The starting design, a 124-residue nanobody, sat against a helix, loop and strand of a putative quinol monooxygenase from Shimia. All structures and binding effects described here were computed, not measured in a laboratory.

Target sequence: MRETVVVSFSTDERDADHVASALKTLAARARNMPGCVSYAATTVEDDPSEFHIRQKWDNATSWTEYLNSEAHFDFQIAVFGMLSDLTISKQAPLRSSRTLCLALAS

Starting nanobody, numbered sequentially rather than by an antibody scheme: QVQLQESGGGLVQAGDSLRLSCAASGRTFSIVVMGWFRQAPGKEREFVAGILWSSGRTHYADFVKGRFTISRDNVKNTVYLQMNSLKPEDTAVYYCAAEVEVDGGGSSTLVLYWGQGTQVTVSS

Co-folded model of the target and the binder:
Amino acid sequence: MRETVVVSFSTDERDADHVASALKTLAARARNMPGCVSYAATTVEDDPSEFHIRQKWDNATSWTEYLNSEAHFDFQIAVFGMLSDLTISKQAPLRSSRTLCLALAS
Amino acid sequence: QVQLQESGGGLVQAGDSLRLSCAASGRTFSIVVMGWFRQAPGKEREFVAGILWSSGRTHYADFVKGRFTISRDNVKNTVYLQMNSLKPEDTAVYYCAAEVEVDGGGSSTLVLYWGQGTQVTVSS
Repeated sequence: MRETVVVSFSTDERDADHVASALKTLAARARNMPGCVSYAATTVEDDPSEFHIRQKWDNATSWTEYLNSEAHFDFQIAVFGMLSDLTISKQAPLRSSRTLCLALAS
Repeated sequence: QVQLQESGGGLVQAGDSLRLSCAASGRTFSIVVMGWFRQAPGKEREFVAGILWSSGRTHYADFVKGRFTISRDNVKNTVYLQMNSLKPEDTAVYYCAAEVEVDGGGSSTLVLYWGQGTQVTVSS
């Protein structure tokens, strides 16, 4: 029931420092929120304008509460209009072979 | 495919008021943030005001504090900018912007859309 979420986006080079600063603040606040297992923000190697955020939350409810938090709202406003190609992907663990075989046999 | 349609720009005198509107339309989208930017001749585009769609929480650039008010109509997917006590320095093209969520099956994408802009000219 844990949620693993990856957010990816890019910025214009002139906005990269501002976005990185806002994201550092968001990450610090998120790590202190109920249900946050981990929160890691990085840039792509040798490209400081392309960002990836790996998040783990105890459950979907905790992630939803984060999305509605003041920390998340402050970030959204601070970087409004600066992000492009933003995707939000929920990740699932690889399913076991036994579980997959049972699903196919049904 | 979301379209943003701005209206309400024009030529006014210093001290006058104007109200800008921007309506979002299209298939299957959820607004996350909408707001306004402006670009004066020879300057870079700058943030004016934004509103978070779910909460209604607003934010303003320091230069417009107290003179401009952003609001929304959830039913019409429309954002408004009430601009009071206009100054010649407010002369610019005003752009509506919207960040919308578009669901893609196992993931979602946040797409930034821009309007075509509406000219606001404030004469002394």

The binder's Val33, Phe37, Phe47, Ala97 and Glu99 surrounded Phe80 in the target loop. CDR2 covered target helix residues Phe73, Gln76 and Ile77, with its Arg57 forming salt bridges to target Glu70 and Asp74. CDR3 made backbone hydrogen bonds to target Leu86 and Ile88, and framework Glu44 paired with target Arg14. Each trial mutated the parent sequence, meaning the best design up to that point, and only improvements were carried forward.

Trial 1 tried M34L with S107G; binding dropped, per the model. CDR1 position 34 only grazed target Phe80 with either side chain. In CDR3, Ser107 had rested on target Ser89, whereas glycine merely brushed Ile88. Losing that side chain may have cost packing and loosened the loop.

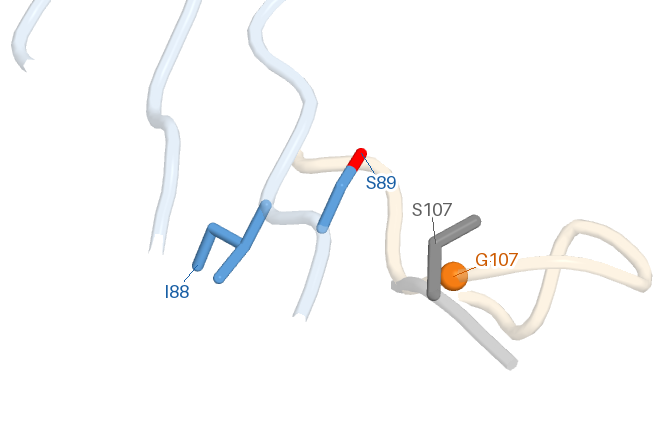
S107G is shown beside target Ile88 and Ser89, with the old side chain gray, the new one orange and target residues blue. Only one of the repeated predictions is pictured each time, with dashes for its possible hydrogen bonds; the discussion ignores those that don't recur across predictions.

In trial 2, the predicted effect of T109R and L110Q was an improvement, and this variant became the parent sequence. Position 109 still barely reached target Leu86 and Thr87, and Gln110 kept leucine's packing and backbone hydrogen bond with Leu86. The binder's Glu99 lost its hydrogen bond to the target Gly81 backbone. These contacts did not explain the gain.

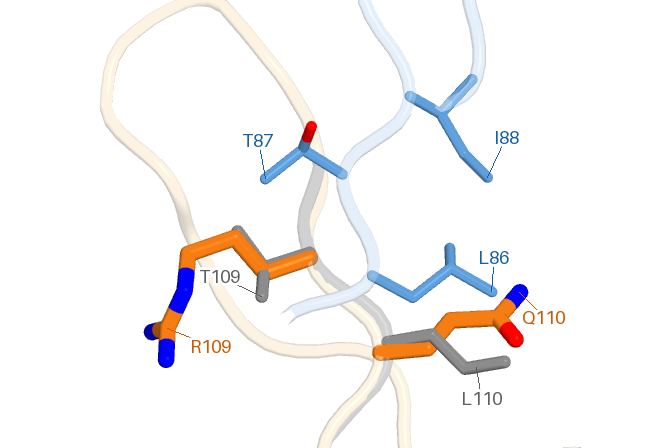
T109R and L110Q are shown with target Leu86, Thr87 and Ile88.

In trial 3, V33I and L112Y left predicted affinity about unchanged. Binder residue 33 traded target Phe80 for Phe73 and Gln76. In CDR3, Tyr112 extended leucine's contact with target Gly81 to Phe80 and Leu83 and hydrogen-bonded to the Gly81 backbone. Framework Phe47 shifted from target Phe80 to Ile77, so gains and losses may have cancelled.

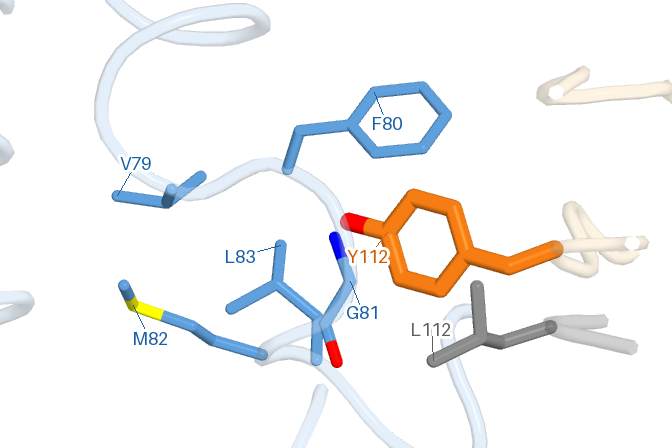
L112Y is shown with target residues Val79 through Leu83.

Trial 4, R57T with Q110E, likely worsened binding. Thr57 had no stable contact with the target, giving up arginine's two salt bridges and its packing on Phe73. Glu110 kept glutamine's contacts with target Leu86. The loss of a long, positive side chain beside two target acids was the more evident explanation, although the new charge at 110 could have contributed.

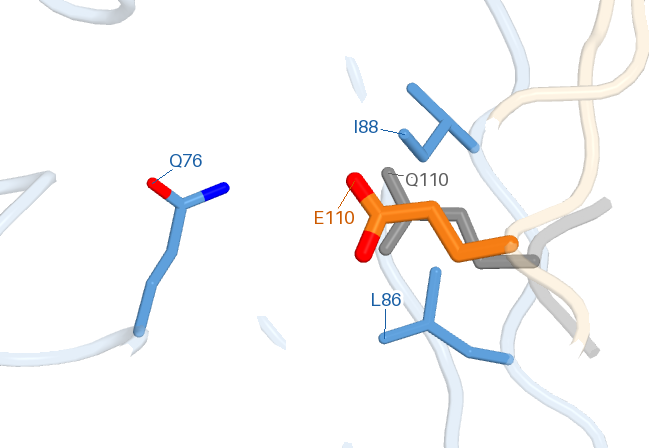
Q110E is shown with target Gln76, Leu86 and Ile88.

In trial 5, V33F and R109F were predicted to weaken binding greatly, and the complex could not be modelled with confidence. Val33 had lain against target Phe80, while Arg109 had only skirted Leu86 and Thr87. A rigid ring at 33 may have crowded the space around Phe80.

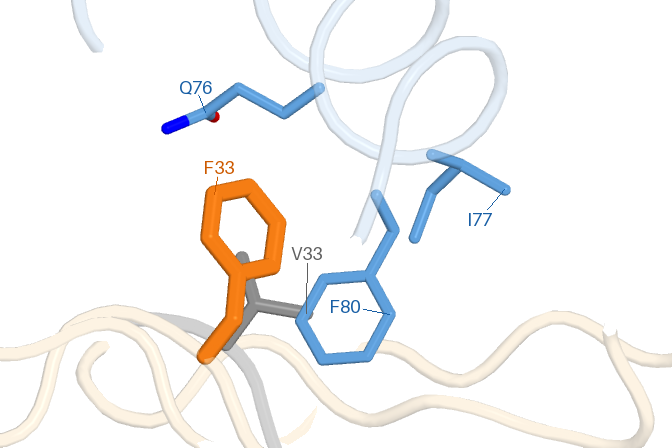
V33F is shown with target Gln76, Ile77 and Phe80.

Trial 6 tried S55G with S107L; modelled binding held steady. Gly55 gave up serine's contact with target Phe73, while Leu107 lay against target Ser89 as serine had. The binder's Gly106 gained a backbone hydrogen bond to target Lys90. Either these changes were minor or they offset one another.

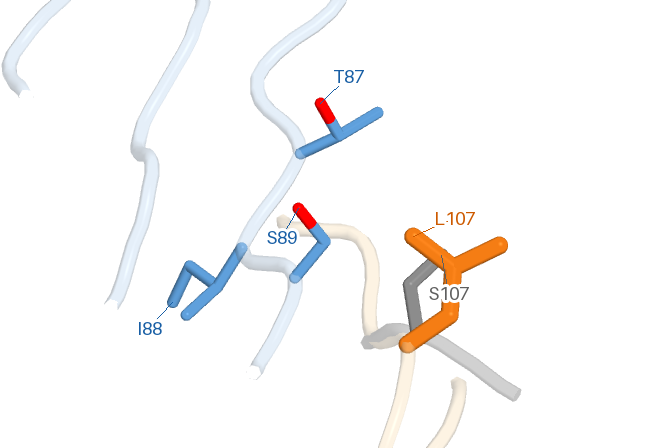
S107L is shown with target Thr87, Ile88 and Ser89.

In trial 7, the computed effect of G50W and R57Y, both in CDR2, was a large reduction in binding. No reliable binding arrangement emerged. Gly50 had been just within reach of target Ile77, where tryptophan may have lacked room, and tyrosine could not supply Arg57's positive charge opposite target Glu70 and Asp74.

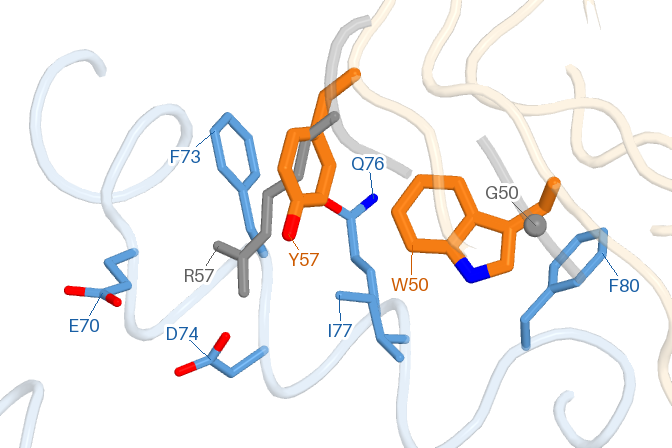
G50W and R57Y are shown with target Glu70, Phe73, Asp74, Gln76, Ile77 and Phe80.

In trial 8, M34E and Q110N lowered predicted affinity. Position 34 remained marginal to target Phe80, and Asn110 preserved the contacts with target Leu86, but the binder's Glu99 came away from Phe80. Residue 34 normally points into a nanobody's core, so a charge there may have disturbed the fold beneath the interface.

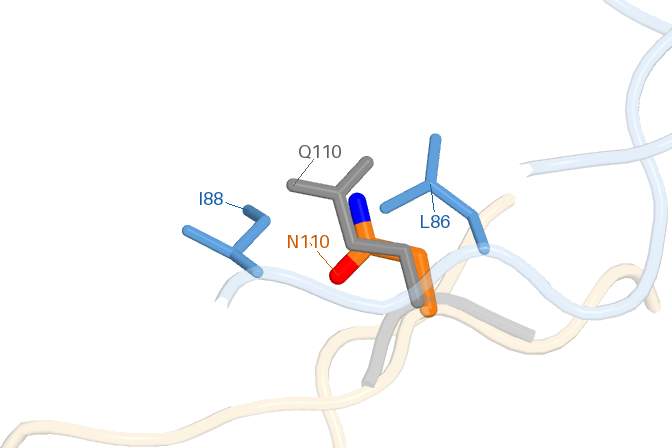
Q110N is shown with target Leu86 and Ile88.

Trial 9, V33M with G35L, likely made binding much worse, and the binder could not be placed with confidence. Both CDR1 positions had faced target Phe80, Val33 closely and Gly35 only lightly. Larger side chains plausibly filled space that the target's ring needed.

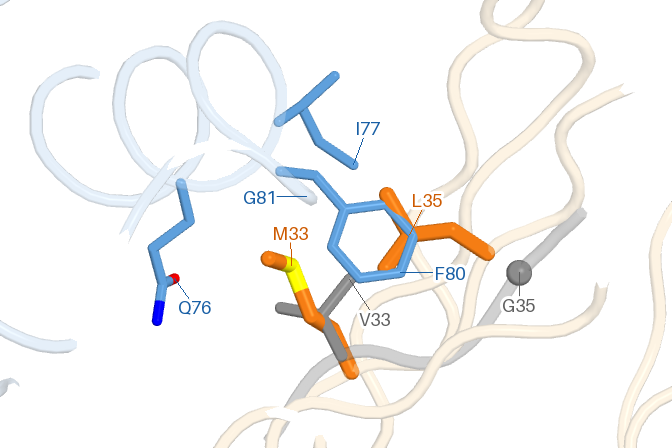
V33M and G35L are shown with target Gln76, Ile77, Phe80 and Gly81, the variant being laid onto the earlier design's pose.

In trial 10, L52M and R109F were predicted to weaken binding. In CDR2, Met52 retained leucine's contacts with target Phe73, Gln76 and Ile77, and Phe109 settled against target Thr87. The binder's Arg57 lost its packing on target Phe73, a possible cost that regaining the Glu99 hydrogen bond to target Gly81 did not appear to repay.

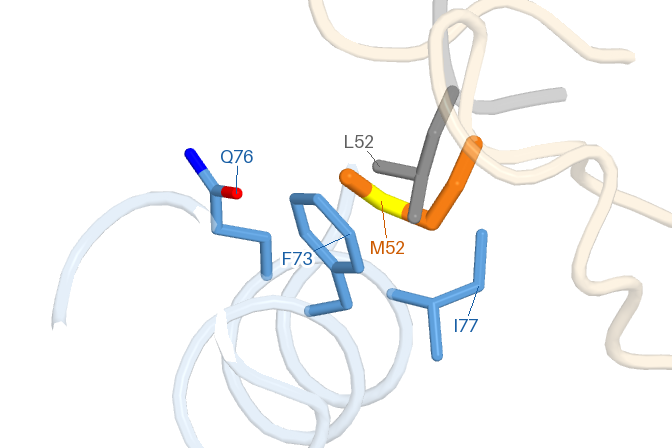
L52M is shown with target Phe73, Gln76 and Ile77.

Trial 11 tried L52Y with E99W; modelled binding dropped sharply. Tyr52 kept target Phe73 and Gln76 but lost Ile77. In CDR3, Trp99 reached beyond target Phe80 to Leu83 and Leu86, while the binder's Ser107 left target Ser89. The two large rings may have disrupted the fit despite tryptophan's wider hydrophobic contact.

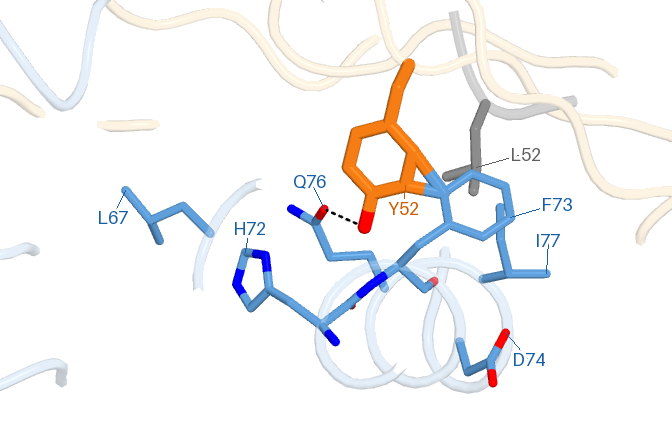
L52Y is shown with target Leu67, His72, Phe73, Asp74, Gln76 and Ile77.

In trial 12, the predicted effect of E99T and S107E was an improvement, giving a new parent sequence. Thr99 only grazed target Phe80, where glutamate had packed. Glu107 lay against target Thr87 and hydrogen-bonded to Ser89, and the binder's Gly106 formed a backbone hydrogen bond with target Lys90. Closer pairing with this polar strand, removal of a charge beside Phe80, or both could have helped.

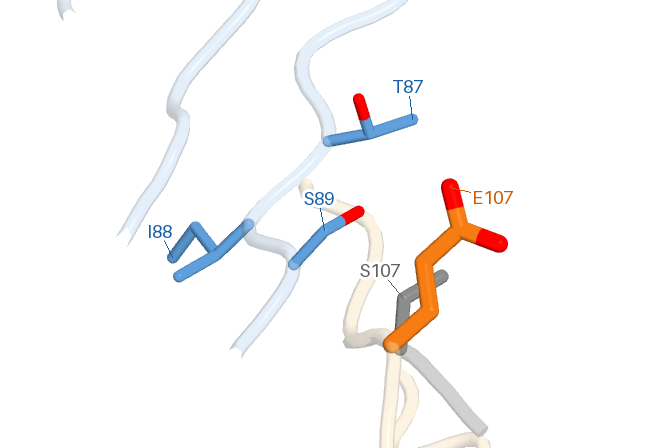
S107E is shown with target Thr87, Ile88 and Ser89.

In trial 13, G35S and L52F greatly lowered predicted affinity. Ser35 pressed on target Phe80, which glycine had barely met. Phe52 kept target Phe73 and Gln76 but lost Ile77, and the binder's Glu107 came off target Thr87. New contacts from binder Phe47, His59 and Gln110 did not compensate, suggesting that bulk at 35 or 52 distorted the fit.

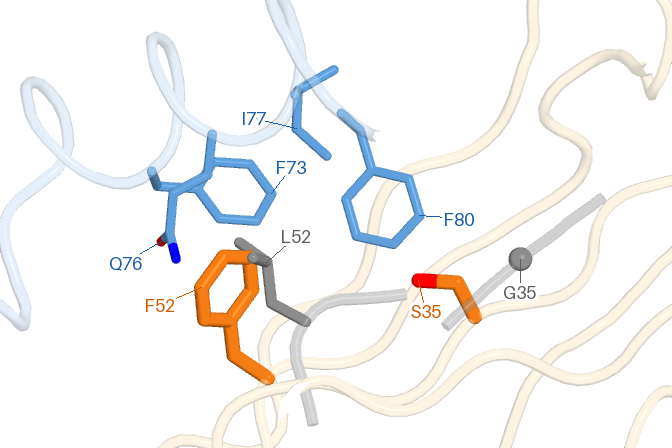
G35S and L52F are shown with target Phe73, Gln76, Ile77 and Phe80.

Trial 14, L52Y with E107I, likely worsened binding. Tyr52 again failed to contact target Ile77. Ile107 lay on target Thr87 and Ser89, but its nonpolar side chain could not reproduce glutamate's hydrogen bond. Either mutation could have been responsible, though every variant with a ring at 52 had scored below its parent sequence in predicted binding.

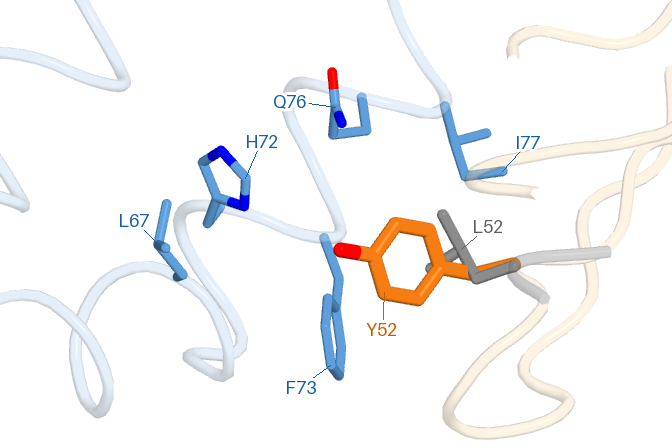
L52Y is shown with target Leu67, His72, Phe73, Gln76 and Ile77.

In trial 15, V33L and L52D were predicted to strengthen binding, and the variant became the parent sequence. Leu33 spanned target Phe73, Gln76 and Phe80, where valine had met only Phe80. Asp52 stayed on Phe73 and hydrogen-bonded to Gln76, giving up Ile77, which the binder's Phe47 now covered. Binder Ser54 and Arg57 gained hydrogen bonds to target Asn68, although Arg57 lost its salt bridge with Glu70. The mutations appeared complementary, one extending nonpolar coverage and the other supplying a polar partner.

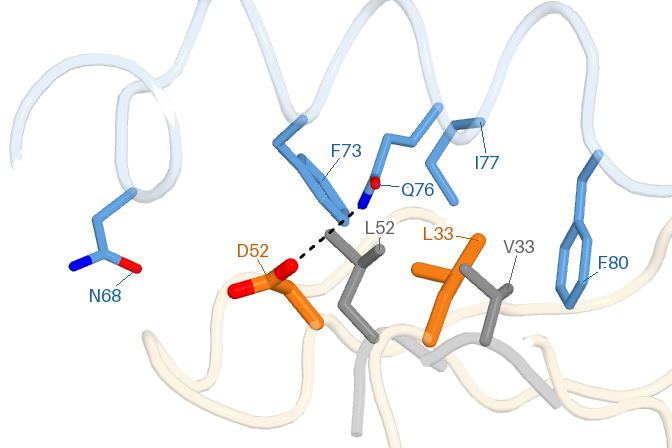
V33L and L52D are shown with target Asn68, Phe73, Gln76, Ile77 and Phe80.

Trial 16 tried R109G with L112S; binding fell, per the model. In the parent sequence, Arg109 had come to rest on target Thr87, and Leu112 on Phe80 and Gly81. Glycine kept only a faint contact and serine no lasting one, while the binder's Gly106 lost its bond to target Lys90. Trimming these side chains probably left CDR3 less well supported.

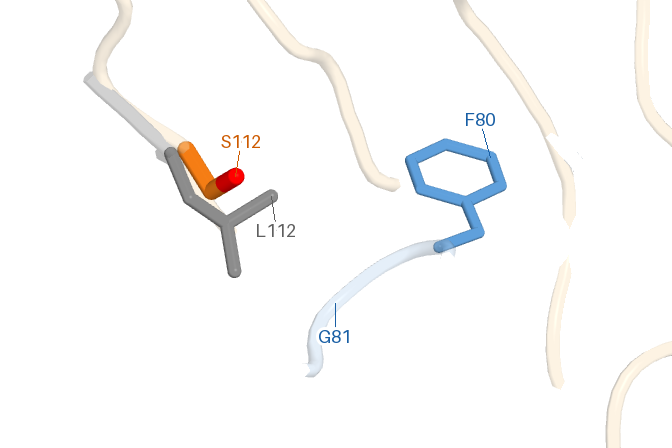
L112S is shown with target Phe80 and Gly81.

In trial 17, the computed effect of L33V and D52E was a reduction in binding. Val33 reached target Gln76 and Phe80 but not Phe73. Glu52 stayed on Phe73 without aspartate's hydrogen bond to Gln76, and the bond from binder Ser54 to target Asn68 also disappeared. Since the charge was unchanged, side-chain length seemed to matter at one or both positions.

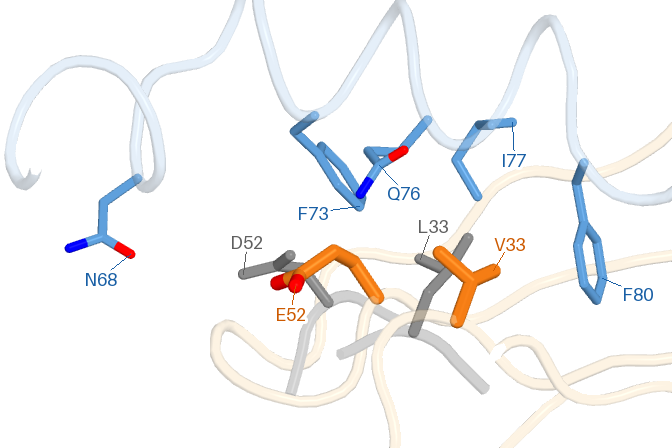
L33V and D52E are shown with target Asn68, Phe73, Gln76, Ile77 and Phe80.

In trial 18, S55G and T58A kept predicted affinity about the same. Gly55 lost serine's glancing contact with target Asn68, and Ala58 brushed target Phe73 as threonine had. Both CDR2 side chains appeared peripheral.

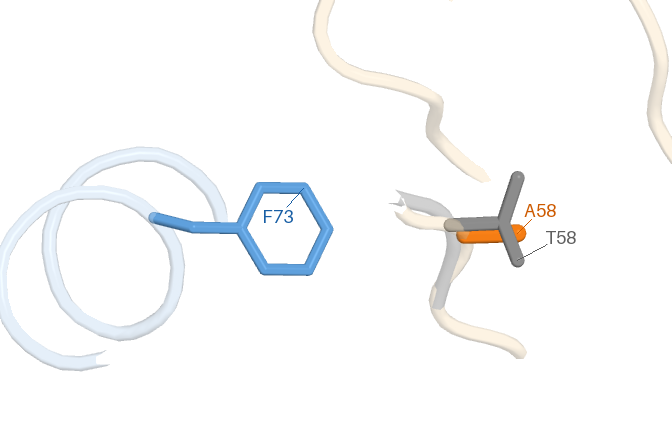
T58A is shown with target Phe73.

Trial 19, G106T with S108L, likely made no difference to binding. Thr106 lost glycine's backbone hydrogen bond to target Lys90, while Leu108 kept serine's to target Ile88. The latter bond did not involve the side chain, which may explain why leucine was tolerated.

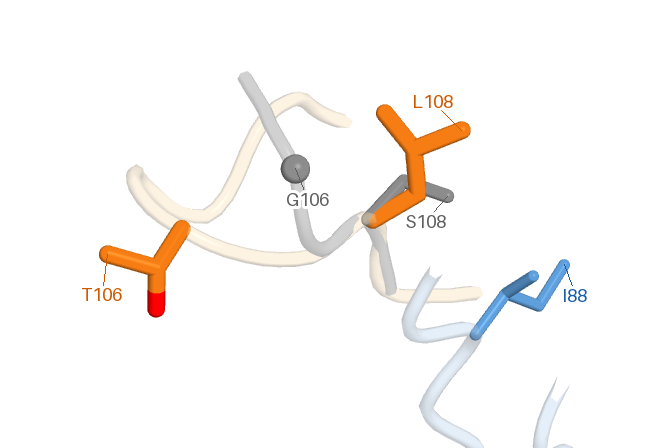
G106T and S108L are shown with target Ile88.

The best design overall came from trial 15 and carried V33L, L52D, E99T, S107E, T109R and L110Q. It was predicted to bind far better than the starting design, with a confidently modelled interface.

Final nanobody: QVQLQESGGGLVQAGDSLRLSCAASGRTFSIVLMGWFRQAPGKEREFVAGIDWSSGRTHYADFVKGRFTISRDNVKNTVYLQMNSLKPEDTAVYYCAATVEVDGGGESRQVLYWGQGTQVTVSS

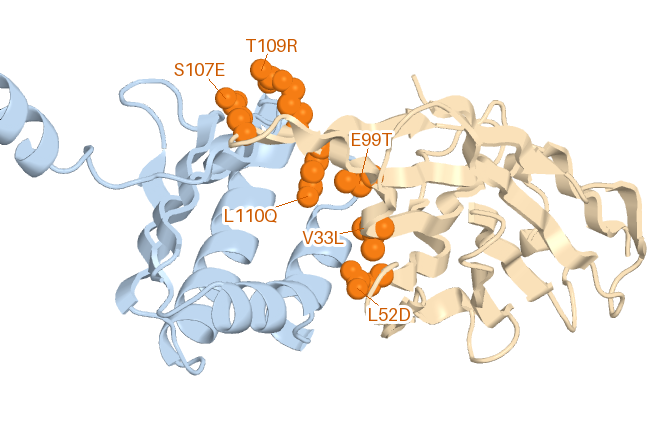
The whole final complex is shown with the target pale blue, the binder pale orange and the side chains that differ from the start as orange spheres.

Because mutations were tested in pairs, preferences at single positions remained inferences. The predictions favored a hydrophobic pocket for target Phe80, built from binder Leu33, Phe37, Phe47, Ala97 and Leu112, with glycine retained at 35 and 50 and a small, uncharged threonine at 99. Along the target helix, they favored leucine at binder position 33 over Phe73, a short hydrogen-bonding aspartate at 52 facing Gln76, and Ser54 and the long Arg57 reaching Asn68, with binder Phe47 and His59 covering Ile77.

Along target Leu86 to Lys90, the predictions favored backbone pairing through binder positions 108 and 110, with long polar side chains at 107, 109 and 110. The side chains at 55, 58, 106 and 108 appeared tolerant of the changes tried. The features to avoid were those seen in variants with weaker predicted binding: rings at 33, 50, 52 or 99, any side chain at 35, replacement of Met34 or Arg57, and shortened side chains at 107, 109 or 112.